# A Helical Minibinder Against a MOSC Domain Protein

The starting design was a 67-residue, two-helix minibinder, and its target was a MOSC domain-containing protein from an Oceanospirillaceae bacterium.

Target sequence: MTIVYLNIGKPEERVDRHGKTFMTGIAKQATSRSLMISSAGVQDDDSYDDVHGKPDSALHVFSHEHYAYFAQRAGAPIAHCSFGENLCVSGFTEHDVCVGDIWQLGDALVQVSMPTERCSTIGRRLHLPKMLDWIHEHMMTGYYLRVLEAGAISAESDIVRIERPVPEWTIDQLNQLLFKQRDRERMQAACGVAELSAQWKDRAWQLYERAGI

Starting binder: SIERRIELIEILQRKIDDTLDDLRDVKEDYDEEKDDEDAEEVFRRRSGLIIEHLMFRAHDVGKALAQ

Structure prediction before any mutation:
Amino acid sequence: MTIVYLNIGKPEERVDRHGKTFMTGIAKQATSRSLMISSAGVQDDDSYDDVHGKPDSALHVFSHEHYAYFAQRAGAPIAHCSFGENLCVSGFTEHDVCVGDIWQLGDALVQVSMPTERCSTIGRRLHLPKMLDWIHEHMMTGYYLRVLEAGAISAESDIVRIERPVPEWTIDQLNQLLFKQRDRERMQAACGVAELSAQWKDRAWQLYERAGI
Amino acid sequence: SIERRIELIEILQRKIDDTLDDLRDVKEDYDEEKDDEDAEEVFRRRSGLIIEHLMFRAHDVGKALAQ
């Protein structure tokens, strides 16, 4: 199981299907450089519209395997780094990874913090208006890492799971609980997990409250 | 700080603009696909998600401004 790409990027101007320009901070390109990562994120990587800061969203991870699925749905190849990921990885899907998992990632120590919240603009950015809907069909959201100990990483760095303190909550299960198979008692249990980001818990209760659950 | 509050309001403003553009795109798609069997359900699901994400951003900005 490996890093396929390490991606960084700066905000760039994009054009929507009506010719209107807009700025996006998720356009990233692969690099072979060794980069420092910390609680502030990845060296030389830019945030756009950051309300929360980065401690629980320092790195975005997306599974390389999902690109084939989305290419099938689109009827065309999916462009590199279409989901804004810093790490495109093989063998670490939402079904394989638990919240709280601790990884040795190159010289850094990181922890899985929460599923990614997908931006509503992804369809406009990709000129694939149904993309958000396709992501939610199988909850192929990706996930975030927080940084426990800063260190250098590169696309050739190893990923080694050192600990799994919360084996009962995969990223997929959290997504199912949030969007598909909502259950107040299970959500209360999930929200008792210290390793799960407070940002996610706040979002979960907003959704449940609005649904009358 | 005042600078941070201005930045947070600008973040919300950009989300509102993005949401309008997304909803216009969903409406156009619906008008082109309205004869499809599931067109109404697709429209409802897509627009609902877009509106939810605006409400998420508004909530987050509101919490940050209150601090």
């Amino acid at each position: 199981m490996t890093i396929v790409y390490l991606n960084i990027g700066k905000p760039e101007e994009r054009v929507d299907r009506h010719g209107k320009t807009f700025m996006t901070g998720i356009a990233k390109q692969a690099t072979s450089r060794s980069l420092m990562i910390s609680s502030a994120g990845v060296q030389d990587d830019d945030s756009y519209d950051d309300v929360h800061g980065k401690p629980d969203s320092a790195l975005h991870v997306f599974s390389h395997e999902h690109y084939a699925y989305f290419a099938q749905r689109a009827g065309a190849p999916i462009a590199h780094c279409s989901f804004g990921e810093n790490l495109c990885v093989s063998g670490f899907t939402e079904h394989d990874v638990c919240v709280g998992d601790i990884w040795q990632l190159g010289d850094a120590l990181v922890q899985v913090s929460m599923p990614t919240e997908r931006c509503s603009t992804i369809g406009r950015r990709l000129h694939l208006p149904k993309m958000l809907d396709w992501i939610h069909e199988h909850m192929m959201t990706g996930y975030y890492l927080r940084v426990l100990e800063a260190g250098a990483i590169s696309a050739e760095s190893d990923i080694v799971r050192i600990e799994r303190p919360v084996p009962e909550w995969t990223i997929d299960q959290l997504n199912q609980l949030l969007f598909k198979q909502r259950d107040r008692e299970r959500m209360q249990a999930a929200c008792g997990v210290a390793e799960l980001s407070a940002q996610w818990k706040d979002r979960a209760w907003q959704l449940y409250e609005r649904a009358g659950i | 700080s005042i600078e941070r509050r201005i930045e947070l309001i600008e973040i919300l403003q950009r989300k509102i603009d993005d949401t309008l553009d997304d909803l216009r795109d969903v409406k156009e798609d619906y008008d082109e696909e309205k004869d499809d069997e599931d067109a109404e359900e697709v429209f409802r699901r897509r627009s609902g998600l877009i509106i939810e994400h605006l409400m998420f951003r508004a909530h987050d900005v509101g919490k940050a401004l209150a601090q």

All structures, and all judgments of whether binding rose, fell or held, came from computation rather than experiment.

The binder's first helix ran from the target's Val51 past Ser120 and Arg124 to Arg17. Its second helix lay against the target's Leu132 and Asp133 and the helix carrying Arg203 and Leu207.

## Around the target's Ser120, Val51 and Leu207

Asp22Glu improved predicted binding. The binder's aspartate had hydrogen-bonded to the target's Ser120 and formed a salt bridge with Arg124. Glutamate gave up that bridge but kept the Ser120 bond, packed against that serine and also bonded to Thr121. Its extra methylene probably brought these polar partners within easier reach. This mutant became the running best.

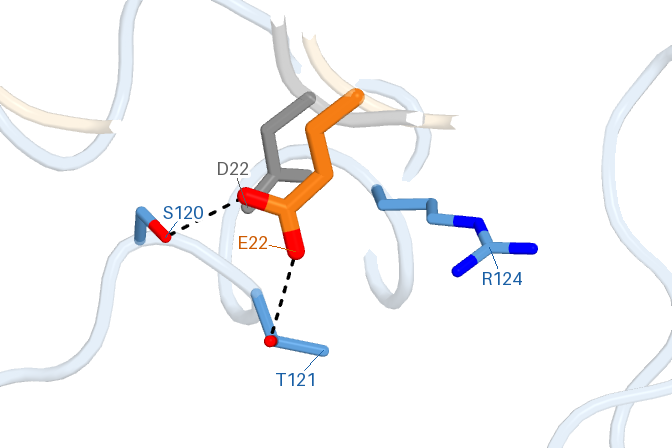
Asp22Glu beside Ser120, Thr121 and Arg124, with the old side chain gray, the new one orange and target residues blue. The close-ups each come from a single predicted structure, whose polar contacts are dashed; the text goes by what most predictions agree on, which may be fewer bonds.

Ile11Lys with His53Trp made computed binding deteriorate sharply. The binder's Ile11 had rested on the target's Asp49 and Val51, while His53 had lain against Cys119 and Ser120. The double mutant had no reliable pose, and could not by itself show which mutation was responsible.

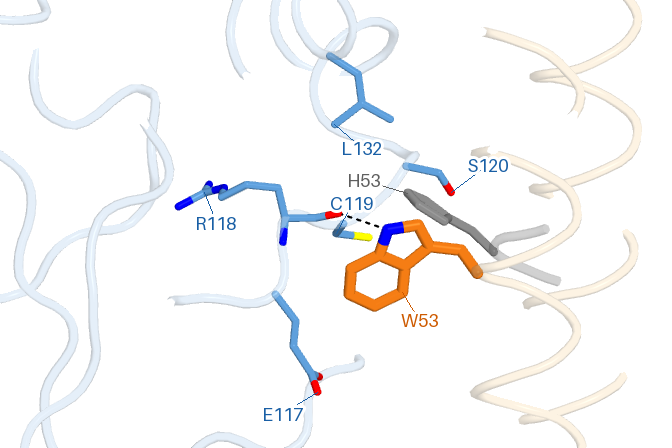
His53Trp with the target's Glu117, Arg118, Cys119, Ser120 and Leu132.

Introduced alone, Ile11Lys severely compromised predicted affinity, again leaving no dependable pose. It was therefore sufficient to cause a large loss. Although the target's Asp49 might seem to invite a positive charge, contact with Val51 probably called for a compact nonpolar side chain.

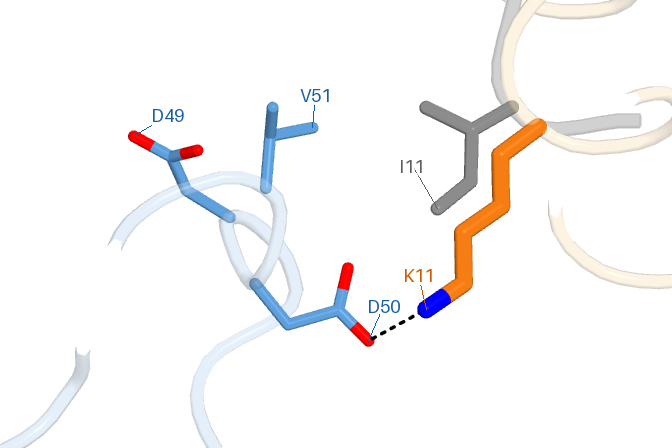
Ile11Lys with the target's Asp49, Asp50 and Val51.

For His53Trp alone, modelled binding worsened. Histidine had hydrogen-bonded to the backbone of the target's Ser120. Tryptophan bonded to the Arg118 backbone instead and spread across Glu117 through Ser120 and onto Arg203. The broader contact did not explain the loss, a reminder that touching more surface need not help.

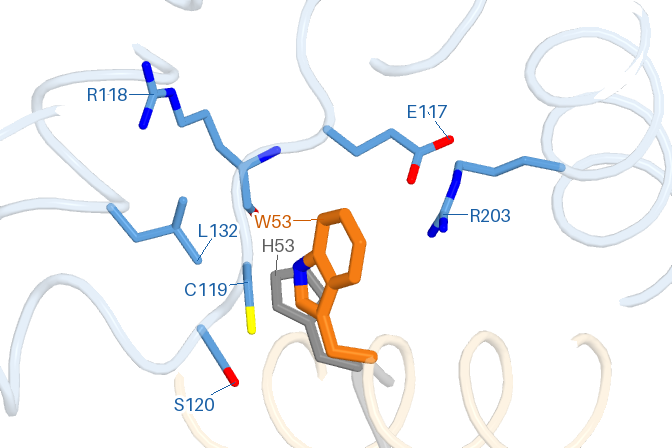
His53Trp with the target's Glu117 through Ser120, Leu132 and Arg203.

The computed verdict on Glu52Trp was much weaker binding. The binder traded a salt bridge with the target's Arg210 for packing on Leu207, and its Glu22 lost the bond to Thr121. The large indole may have fitted this spot poorly.

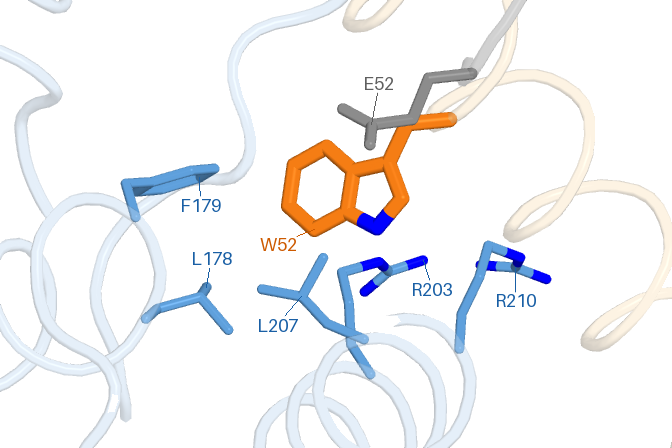
Glu52Trp with the target's Leu178, Phe179, Arg203, Leu207 and Arg210.

Taken together, Glu52Ile and His53Trp appeared to favor binding in the model. Ile52 also exchanged the Arg210 bridge for the target's Leu207, but with a smaller aliphatic side chain. Trp53 covered Glu117 through Ser120 and bonded to the Arg118 backbone. Elsewhere, the binder's Glu33 gained a bridge to Lys130, while Arg4 lost its backbone bonds to Asp50 and Val51.

Because Trp53 alone had scored as a loss, Ile52 either supplied the gain or helped the tryptophan fit; it was never tested alone. Both mutations entered the running best.

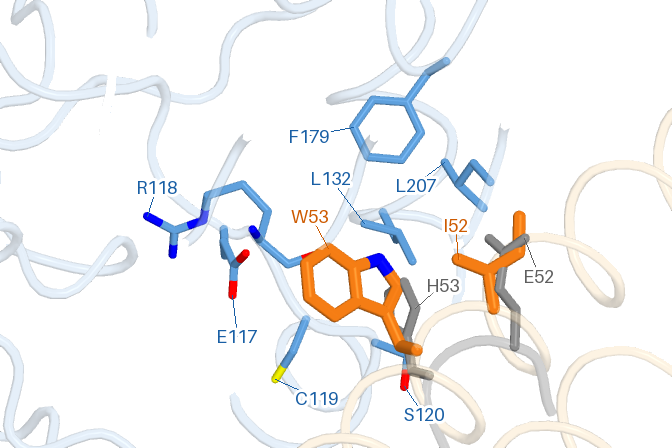
His53Trp and Glu52Ile with the target's Glu117 through Ser120, Leu132, Phe179 and Leu207.

## The binder's N-terminal end and the target's Pro129 to Asp133

Glu7Lys greatly weakened predicted binding. The binder's Glu7 had made no lasting target contact, yet the mutant could not be placed with confidence. The contacts offered no explanation.

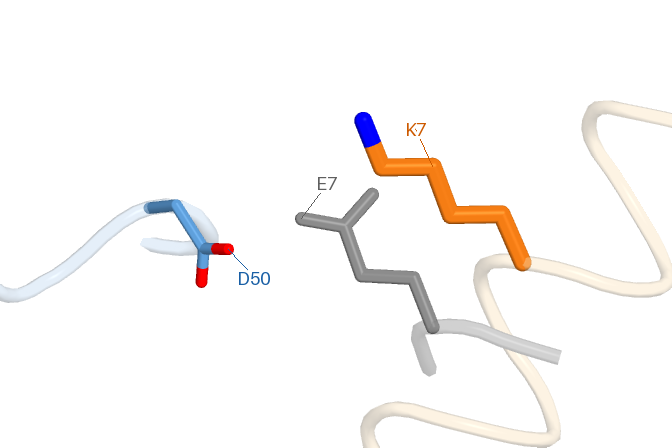
Glu7Lys with the target's Asp50.

With Arg46Lys, computed binding fell steeply and no trustworthy pose remained. The binder's arginine had hydrogen-bonded to the backbone of the target's Pro129 and packed against Lys130 and Asp133. Lysine preserved the charge, so the reach and hydrogen-bonding geometry of the guanidinium group probably mattered.

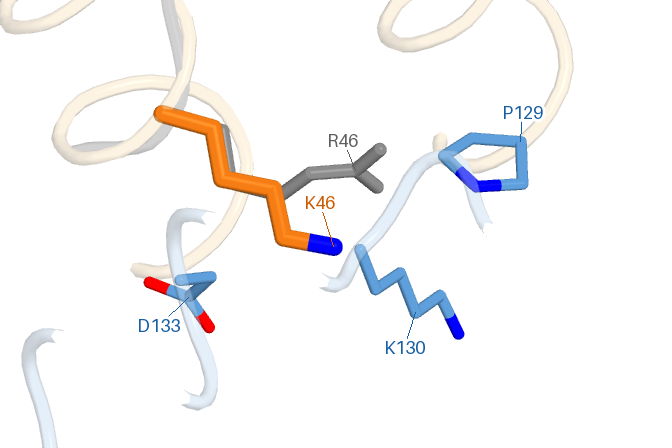
Arg46Lys, laid onto the earlier design's pose, with the target's Pro129, Lys130 and Asp133.

Introduced into the binder, Ile50Arg gave a higher predicted affinity. Isoleucine had simply packed against the target's Ser120. Arginine lay along Leu132, bridged to Asp133 and bonded to the Pro129 backbone. The site plausibly suited its combination of a nonpolar stem and a charged, hydrogen-donating tip.

The binder's Arg46 lost its own Pro129 bond and Arg45 its Asp133 bridge, while Arg14 gained a bridge to the target's Asp16. Arg50 was carried into the running best.

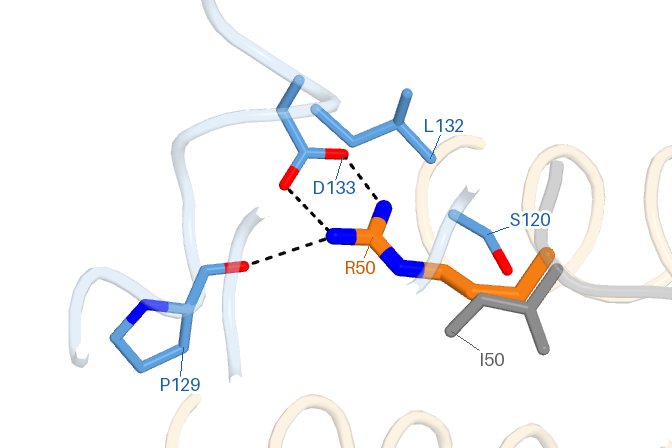
Ile50Arg with the target's Ser120, Pro129, Leu132 and Asp133.

## The target's Phe179 patch and the binder's first helix

Under Phe56Asp, modelled binding worsened greatly. The binder's phenylalanine had nestled against the target's Phe179, Arg203, Gln206 and Leu207, whereas the mutant had no convincing pose. A short carboxylate presumably could not replace a ring on this partly hydrophobic surface, even with an arginine nearby.

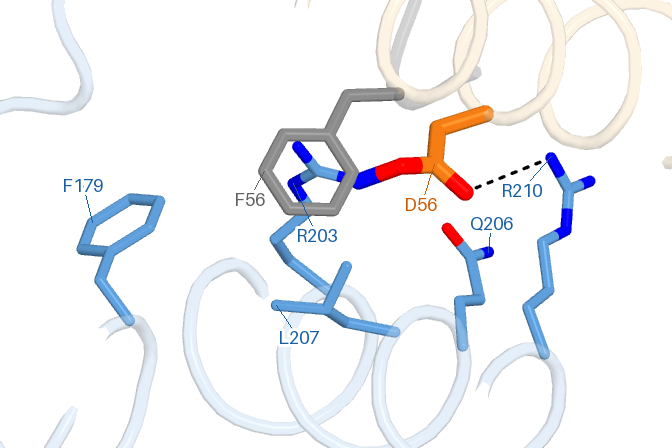
Phe56Asp with the target's Phe179, Arg203, Gln206, Leu207 and Arg210.

For Glu7Lys, now in the Arg50 background, the computed verdict was again a large loss. Neither residue held a steady target contact, but the binder's Glu10 lost its bridge to Lys20, Ile11 left Val51, and Asp25 parted from Arg124. The charge reversal may have acted indirectly, by disturbing the first helix or its placement.

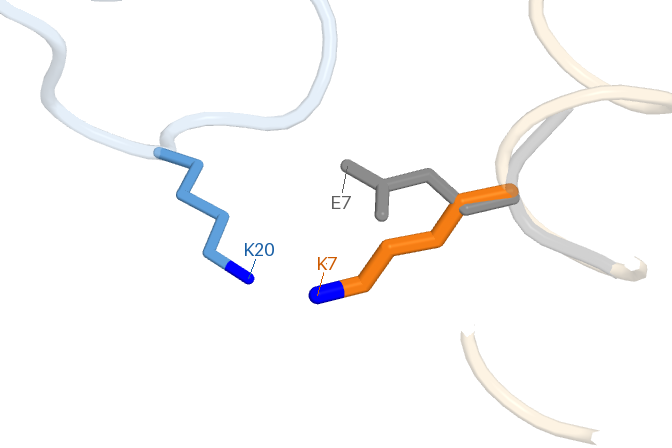
Glu7Lys, with the old binder laid onto the new pose, beside the target's Lys20.

Together, Arg4Ser and Glu22Tyr appeared to disfavor binding strongly, and the model settled on no clear pose. In the running best, Arg4 once more bonded to the backbone of the target's Asp50, while Glu22 bonded to Ser120 and Thr121 and packed on Arg124. A short serine and a bulky tyrosine might each have disrupted those contacts, but their effects were not separated.

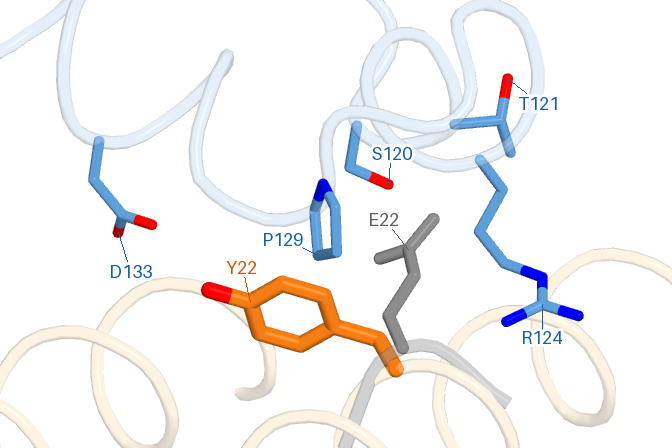
Glu22Tyr, laid onto the earlier design's pose, with the target's Ser120, Thr121, Arg124, Pro129 and Asp133.

Arg4Leu weakened predicted binding drastically, also without a reliable pose. A leucine side chain could not donate arginine's hydrogen bond to the target's Asp50 backbone. That may have contributed, although an earlier mutant had lost the bond and still improved, so it was unlikely to be the whole explanation.

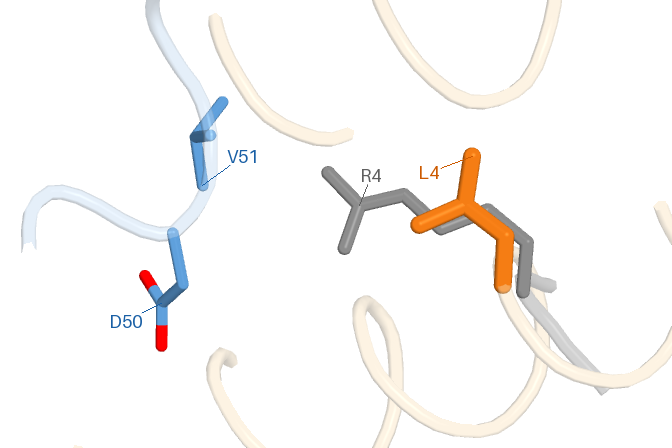
Arg4Leu, laid onto the earlier design's pose, with the target's Asp50 and Val51.

With Phe56Thr, computed binding dropped far below the running best, and the pose was uncertain. Threonine, unlike aspartate, brought no charge, so the shared problem was probably the missing ring against the target's Phe179 and Leu207.

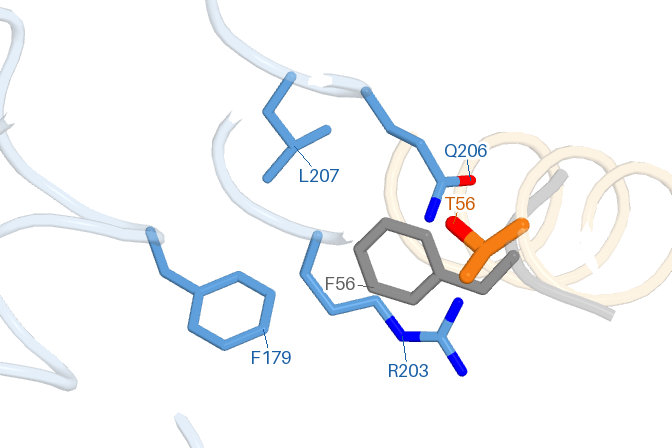
Phe56Thr, laid onto the earlier design's pose, with the target's Phe179, Arg203, Gln206 and Leu207.

Ile52Leu left predicted affinity essentially unchanged. Isoleucine had touched the target's Leu207; leucine touched Phe179 instead, while the binder's Phe56 lost contact with that ring. The patch seemed to accept either medium-sized aliphatic residue, and the running best kept Ile52.

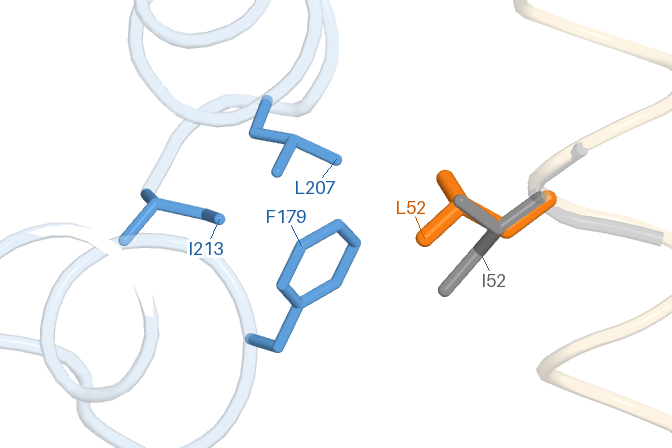
Ile52Leu with the target's Phe179, Leu207 and Ile213.

For Arg14Glu, modelled binding worsened substantially. The binder's arginine had bridged to the target's Asp16 and packed against Phe22, but glutamate found no stable partner. The binder's Glu10, Ile11 and Gln13 lost contacts too. Removing the bridge and placing a negative charge near Asp16 probably loosened this stretch of helix.

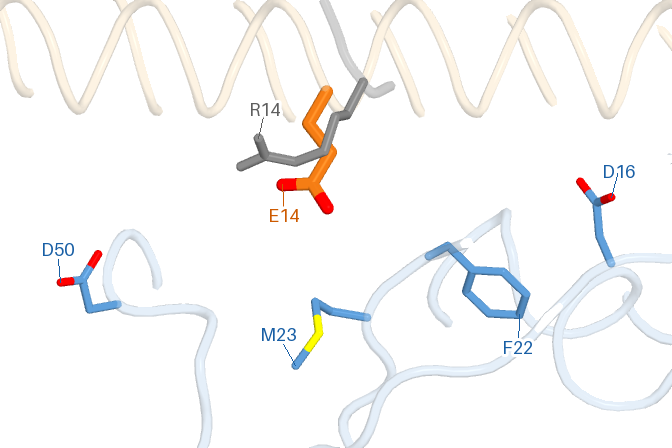
Arg14Glu with the target's Asp16, Phe22, Met23 and Asp50.

The computed verdict on Asp21Asn was a severe loss, with no credible pose. The binder's aspartate had bridged to the target's Arg17 and packed against Arg124. Asparagine is nearly the same size but neutral, suggesting that the charge mattered between these arginines.

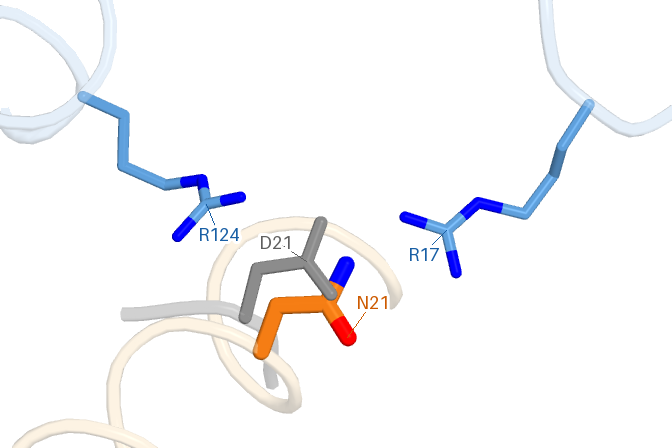
Asp21Asn, laid onto the earlier design's pose, with the target's Arg17 and Arg124.

## The whole interface

The best design overall combined Asp22Glu, Ile50Arg, Glu52Ile and His53Trp. Its predicted binding was far better than that of the starting design, and its interface was modelled with confidence.

Final binder: SIERRIELIEILQRKIDDTLDELRDVKEDYDEEKDDEDAEEVFRRRSGLRIIWLMFRAHDVGKALAQ

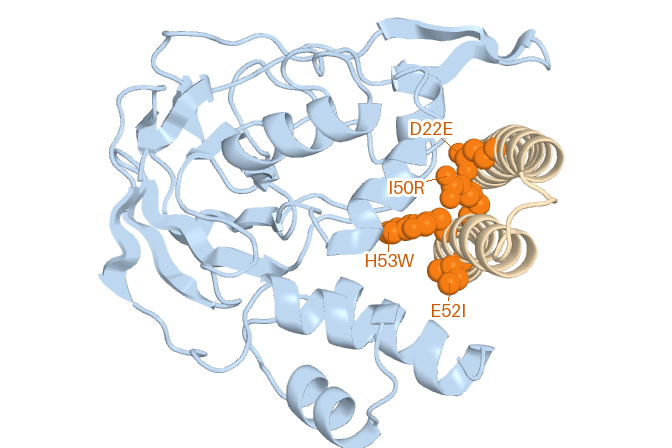
The final complex, with the target pale blue, the binder pale orange and the side chains that differ from the start as orange spheres.

On the binder's first helix, the predictions favored charged and polar side chains matched to the target: Arg4 near Asp50, Arg14 at Asp16, Asp21 between Arg17 and Arg124, and Glu22 reaching Ser120 and Thr121. They also favored a nonpolar Ile11 on Val51, and keeping Glu7 despite its lack of steady contact.

On the second helix, they favored arginines at 46 and 50 facing the target's Asp133, and Phe56 with isoleucine or leucine at 52 on the patch around Phe179 and Leu207. Trp53 belonged to an improved design only with an aliphatic neighbor at 52.

The changes they disfavored were charge reversal at binder positions 7 or 14, loss of charge at 4 or 21, lysine at 11 or 46, tryptophan at 52, and a small polar residue at 56.